# Editing a nanobody against a bacterial SRPBCC domain-containing protein

Target, an SRPBCC domain-containing protein: MALSLLGRKNVHAELMIPAPAEAIWSVLTDAEGYQDWNPVFTSVTGEYRPGAKMAYLMRDKSGNETDVTASVAKLDEARELNQFGGIRGILTFDHHWLLEPVEGGIRVTQHEEYRGIGVWFWDPSWFKTAYERANEALRDRVLGNVEEETAP

Starting nanobody, numbered sequentially along the chain: EVQLVESGGGLVQAGGSLRLSCAASGRTDSIDDMGWFRQAPGKERTFVARIWLSTGSTYYADSVKGRFTISRDNAKNTVYLQMNSLKPEDTAIYYCAARRFTPRYTLYKYWGQGTQVTVSS

Backbone model:
């Protein structure tokens, strides 16, 4: 009989974006656009639909890229994108993008839970930093850059 | 095709007020937000304020918070910038800008000709 077989860890990153939830959501669910803004997930293949399998290239701290596959577990328009992946029993991840109305805008959260025996041999702390950078890049994308071509 | 026409600029003494207007015409049903940018002599154009037309949500550069107010009249396809407590540092050409927001193209595409605001000390 097992007393405790599987480890559990999580990471959490959030910030407020002063924009409508629908604008933020359109960026988060445009898979092909990730390469233009997301410093962590540099390529995304697939279409965001409930049950869809999405393929990611994830850039680590050293610039190396790793293939990651995730299934869309929940797709709640302009509120939550939940994705699940990994190998059950060894190491799984359960990632959430959450969009919550607050005064002044939308609180955008990335929350990810890791489970499995592999958790005991793996440190997710870099992912907190990576998700903070991705949140900042998302904010900058949504708020936009000045278009110089049309100015006098 | 969207055309933007600014008005309301001029010369004002420090501490004074001005109200800028920007009228949009053409295919305005595709515009998601409008805003104001400014360019002082010898400097890059910088963000001043924006308003999302569907929600009325407003956002301001730190340098103008509490002094400037952006507002909209969707029936007239017009946005306004009320500028109070003006300082010489606010001297610039003020440009109205608009965009159709998409996840792939988030830059402001449509720009007015600009209106000069000069604040004398």

All structures and binding effects here are computed predictions, not experimental measurements.

## The CDR3 loop

Problem: After the binder edit P103→T, does predicted binding go down?

Solution: Yes, sharply. In the starting design, our baseline, P103 rests against the target's S26, V27 and D30, and its backbone hydrogen-bonds to R141. With threonine, no reliable pose emerges. Its branched side chain may fit this spot poorly. We keep proline.

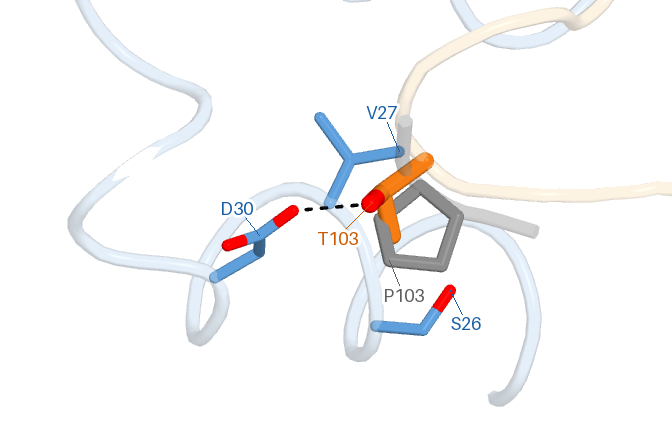
P103→T beside target S26, V27 and D30, with the old side chain in gray, the new in orange and target residues in blue. These views use one predicted model apiece and draw its polar contacts as dashes; a bond that most other predictions lack is treated as absent in the text.

Problem: Does Y110→D favour binding or disfavour it?

Solution: It strongly disfavours it in the prediction. Binder Y110 only grazes target T150, yet the variant cannot be placed with confidence. So slight a contact doesn't explain the result; perhaps the ring supports the binder's own loop. The baseline stands.

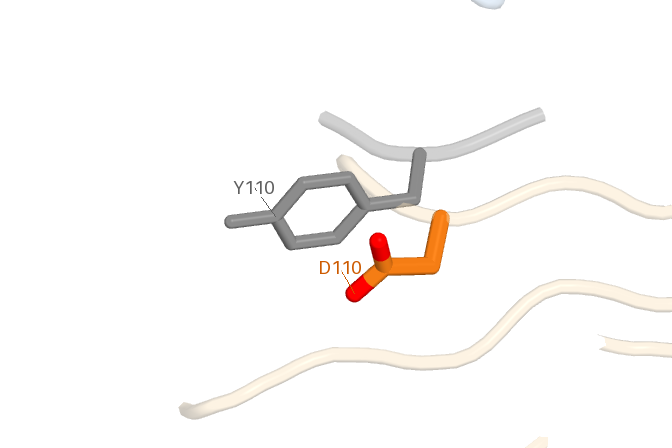
Y110→D, with no target residue near enough to draw.

Problem: Is this binder improved by W52→D, P103→K and L107→N together?

Solution: It appears not; predicted binding worsens greatly. In the baseline, CDR2's W52 covers target A19, P20 and A23, P103 meets S26, V27 and D30, and L107 lies against N145 and E147. Three nonpolar side chains become charged or polar, and no dependable pose remains. We cannot single out one edit, and keep none.

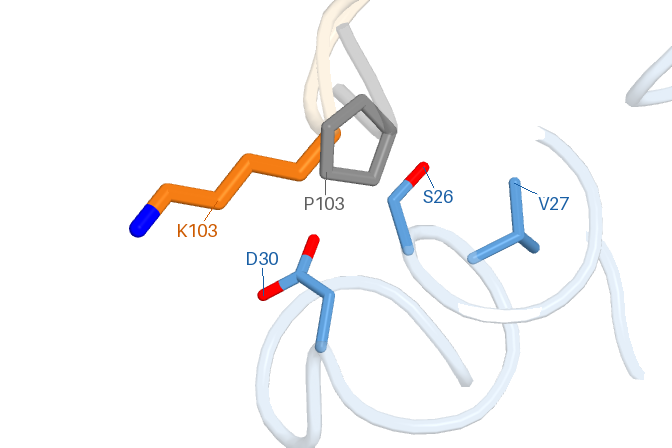
P103→K near target S26, V27 and D30, with the variant laid onto the earlier pose.

Problem: If the variant with F101→M and P103→T were made, would it lose grip on the target?

Solution: Yes, its predicted grip would loosen a great deal. Binder F101 fills a hydrophobic patch formed by target A23, V27 and V142, while the variant finds no convincing pose. P103→T did the same alone, so we learn little about methionine. Both are dropped.

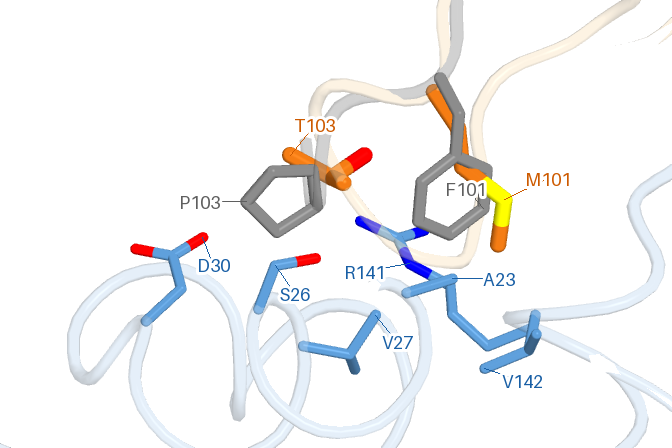
F101→M and P103→T laid onto the earlier pose, near target A23, S26, V27, D30, R141 and V142.

Problem: After R104→T, Y105→H and L107→V, does predicted binding fall?

Solution: Yes, steeply. Binder R104 forms salt bridges with target D30 and E32, Y105 brushes E147, and L107 touches N145 and E147. The variant's placement is uncertain. Losing the positive charge opposite two acidic residues is a plausible cause, though this step doesn't isolate it. The baseline stays.

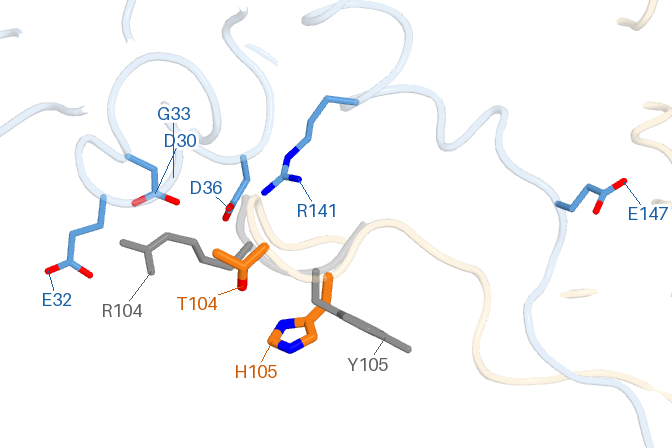
R104→T and Y105→H, with target D30, E32, G33, D36, R141 and E147.

## CDR2 and the far end of CDR3

Problem: Does pairing Y59→D with L107→F favour binding or disfavour it?

Solution: Neither, it seems: predicted binding is about level. The binder, however, adopts a different pose. Y59 lay against target P18, whereas D59 makes a salt bridge with K128 and sits near the like charge of E132. Binder F107 finds no lasting contact. This says little about the original site, and we keep neither edit.

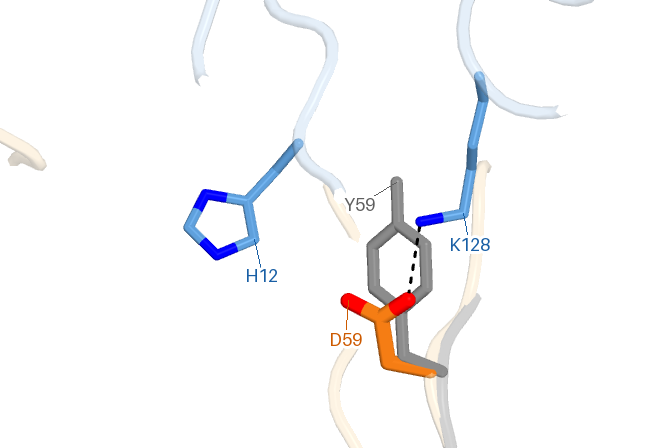
Y59→D near target H12 and K128, with the old binder laid onto the new pose.

Problem: Is the binder improved by Y108→F?

Solution: It appears so; predicted binding strengthens. Binder Y108 skims target N145 and E147, and F108 is just as lightly in touch with L143, G144, E147 and E148. Elsewhere, binder W52 and S57 gain hydrogen bonds to the backbones of target P18 and G104 respectively, while T106 loses its bond to R141. Removing the hydroxyl may let the binder settle differently. F108 joins the baseline.

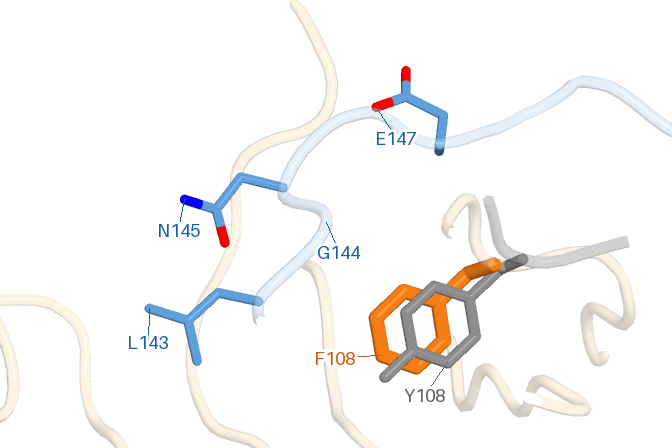
Y108→F beside target L143, G144, N145 and E147.

Problem: Would a variant with R50→K, S54→F and T58→I lose its grip?

Solution: Yes, its modelled grip would be far looser. Binder R50 lies against target L143 and hydrogen-bonds to its backbone and to N145, while S54 and T58 hardly reach P20 and P18. The variant binds in another pose, with K50 pairing with target E14, F54 against K9 and I58 making no consistent contact. Lysine keeps the charge but may not reproduce arginine's hydrogen bonds. All three are discarded.

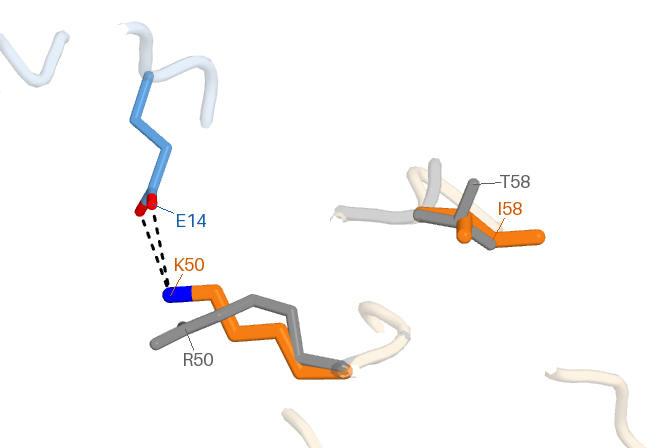
R50→K and T58→I with target E14, the old binder laid onto the new pose.

Problem: After Y59→H alone, does predicted binding go down?

Solution: Yes, it does. In this baseline, binder Y59 presses against target P18 and L143. The smaller histidine only just reaches them, and the pose shifts. In these surroundings it seems to give up packing without gaining anything in return. Tyrosine stays.

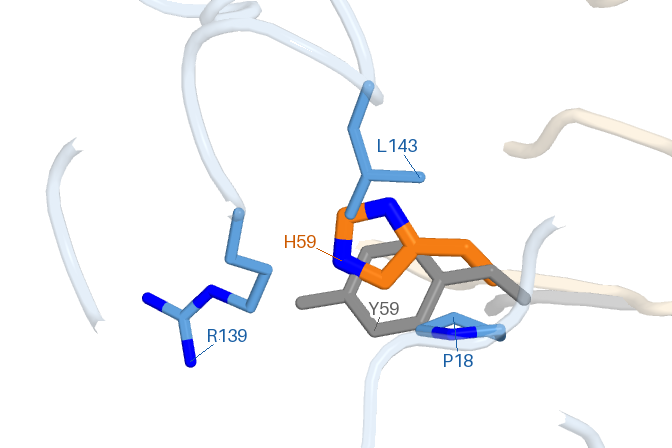
Y59→H near target P18, R139 and L143.

Problem: Do S57→Y and L107→K together favour binding or disfavour it?

Solution: They favour it in the prediction. Binder S57 hydrogen-bonds to the backbones of target P18 and G104. Tyrosine trades those bonds for broad packing across P18, A19, P20, G104 and G105, where prolines and glycines offer a good bed for a ring. Binder K107 reaches target E148, whereas L107 had no stable contact left, and framework F47 picks up N145. Either edit could contribute, and both enter the baseline.

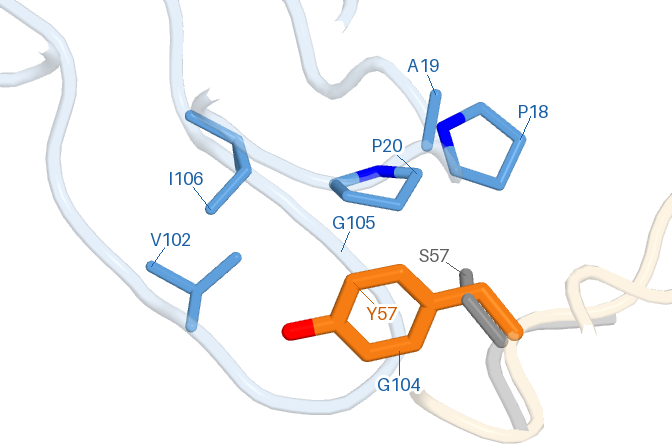
S57→Y with target P18, A19, P20, V102, G104, G105 and I106.

## The target's helices and neighbouring loops

Problem: Is this binder improved by F101→H?

Solution: It appears not; predicted binding worsens. Binder F101 contacts target A23, V27 and V142, but histidine retains only A23. A polar ring probably suits this greasy patch less well. New framework contacts, from F37 to target N145 and V146 and a salt bridge from R45 to E147, don't make up the difference. We keep phenylalanine.

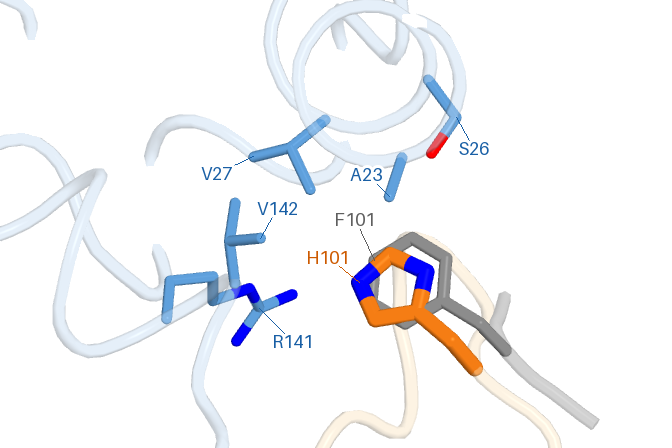
F101→H among target A23, S26, V27, R141 and V142.

Problem: If Y59→H, R100→E and P103→S were made together, would the binder lose grip?

Solution: No, its predicted grip would tighten. Binder S103 keeps proline's contacts with target S26, V27, D30 and R141, and adds a hydrogen bond to D30. H59 gives up tyrosine's contact with N145, but holds P18 and L143 and hydrogen-bonds to R139 and E148. Binder position 100 has no regular target contact before or after. Binder W52 also gains target V142, and F47 moves from N145 to V146.

Y59→H hurt on its own in an earlier baseline, so its value seems to depend on context. No single edit can take the credit, and all three carry forward.

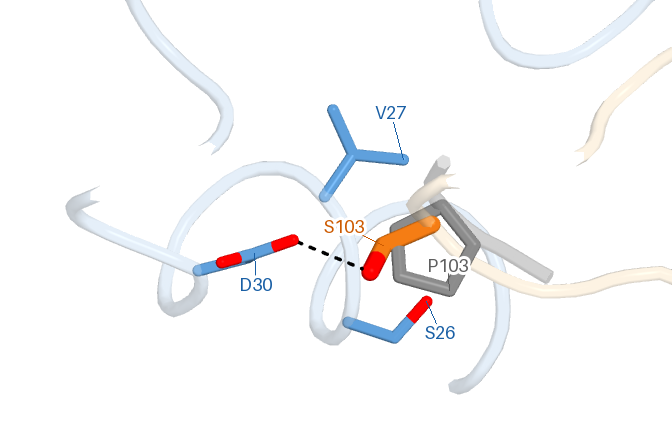
P103→S beside target S26, V27 and D30.

Problem: After R50→Y, F101→L and T106→R, does predicted binding drop?

Solution: Yes, a long way. In the baseline, R50 hydrogen-bonds to the backbone of target L143, F101 covers A23, V27 and V142, and T106 leans on R141. The variant has no trustworthy pose. An arginine facing R141 might be repelled, but either of the other edits could matter as much. None is kept.

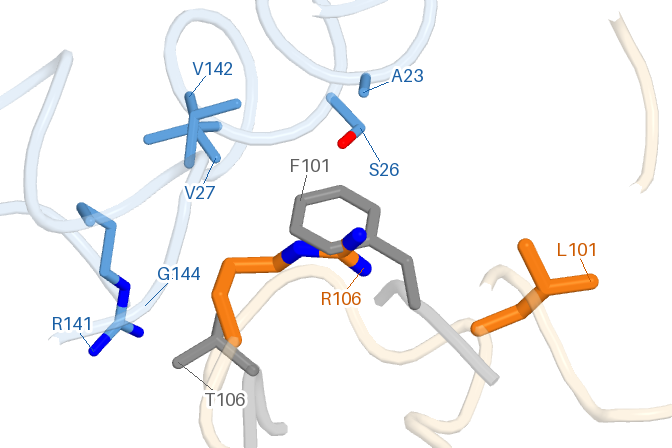
T106→R and F101→L, with target A23, S26, V27, R141, V142 and G144.

## Around the target's P18 and P20

Problem: Does combining T55→E with H59→F favour binding or disfavour it?

Solution: It heavily disfavours predicted binding. Binder T55 rests on target P20, and H59 links P18, L143, R139 and E148. Neither replacement holds a contact as the pose shifts. Binder W52 also loses target V142, and R104 stops packing against E32. Phenylalanine cannot make histidine's hydrogen bonds, and glutamate may be a poor partner for proline. The baseline is unchanged.

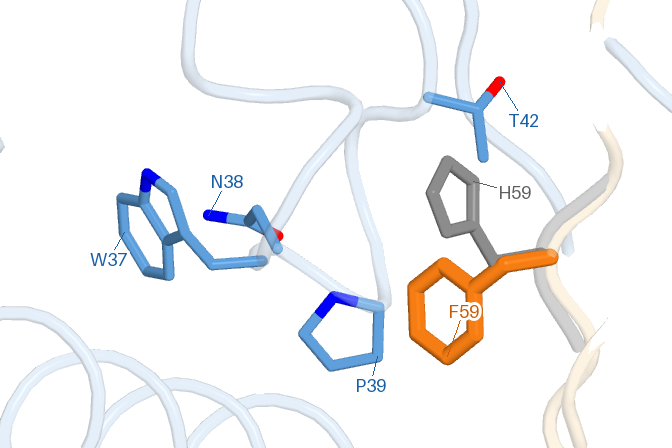
H59→F with target W37, N38, P39 and T42, the old binder laid onto the new pose.

Problem: Is the binder improved by Y57→A?

Solution: It appears not; predicted binding is much worse. Tyrosine spans target P18, A19, P20, G104 and G105, and alanine holds none of them. The binder's W52 and R104 again lose their packing on target V142 and E32. This single edit suggests that the ring helps seat the wider interface. Alanine offers neither that surface nor the earlier serine's hydroxyl. Y57 stays.

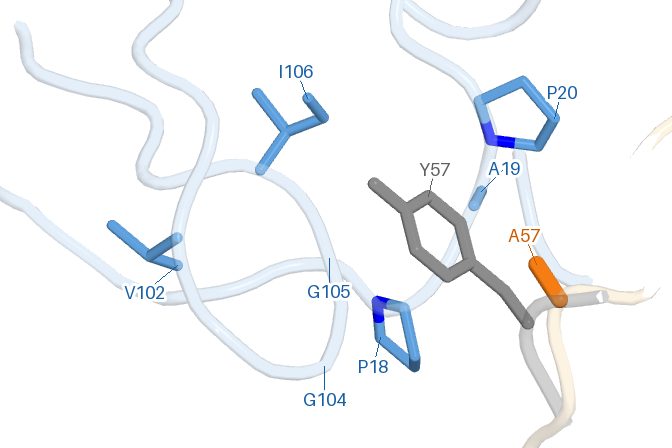
Y57→A with target P18, A19, P20, V102, G104, G105 and I106.

## Across CDR2 and CDR3

Problem: Would a variant with R50→G, T55→F and S103→N lose its grip?

Solution: Yes, its computed grip would loosen greatly. Binder G50 loses arginine's hold on target L143, and N103 loses serine's contacts with S26, V27, D30 and R141. The pose moves, taking binder position 55 from target P20 to F84, and binder F47, W52 and R104 shed contacts too. With several anchors disturbed at once, we cannot apportion the loss. The baseline stands.

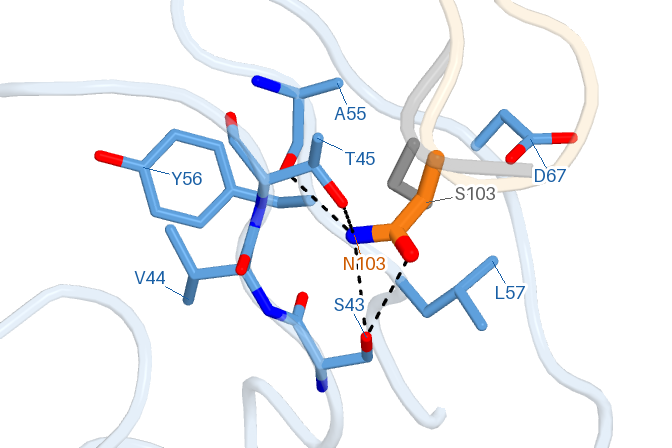
S103→N with target S43, V44, T45, A55, Y56, L57 and D67, the old binder laid onto the new pose.

Problem: After H59→E and S103→D, does predicted binding go down?

Solution: Yes, severely. Binder H59 hydrogen-bonds to target R139 and E148, and S103 to D30. The edits would put negative charges beside E148 and D30, so repulsion is a reasonable guess, though there is no credible pose to check it against. Neither is adopted.

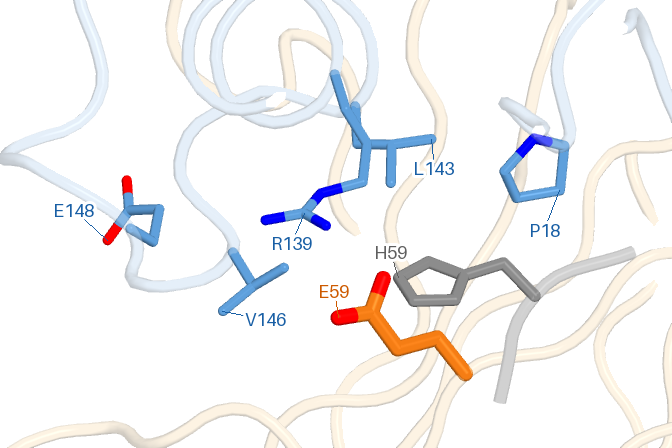
H59→E near target P18, R139, L143, V146 and E148.

## What this target wants

The best design carries S57→Y, Y59→H, R100→E, P103→S, L107→K and Y108→F. It has a confidently modelled interface and is predicted to bind far better than the start.

Final nanobody: EVQLVESGGGLVQAGGSLRLSCAASGRTDSIDDMGWFRQAPGKERTFVARIWLSTGYTHYADSVKGRFTISRDNAKNTVYLQMNSLKPEDTAIYYCAAREFTSRYTKFKYWGQGTQVTVSS

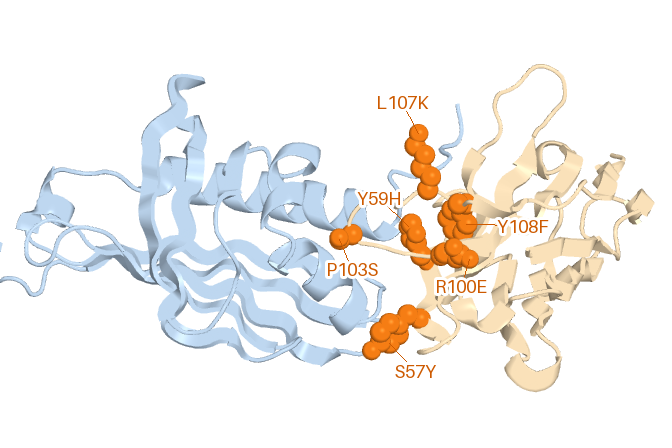
The whole final complex, with the target in pale blue, the binder in pale orange and side chains that differ from the start as orange spheres.

The predictions favour aromatic rings on the target's nonpolar surfaces: binder Y57 across P18 to P20, G104 and G105, and F101 on A23, V27 and V142. Single edits support both. Binder W52, over target A19, P20, A23 and V142, fits the same pattern but was never changed alone.

Polar contacts surround that core. The favoured design keeps binder R104 opposite target D30 and E32, and R50 and R99 bonded to the backbones of L143 and V142, though these arginines were not tested individually. Binder position 103 seems to need a compact residue, serine or proline. At binder 59, histidine is favoured only in a setting where it bonds to target R139 and E148. Away from the main contacts, phenylalanine beats tyrosine at binder 108.

The predictions argue against histidine at binder 101, alanine at 57, threonine at 103 and aspartate at 110, and less directly against acidic side chains facing the target's D30 and E148.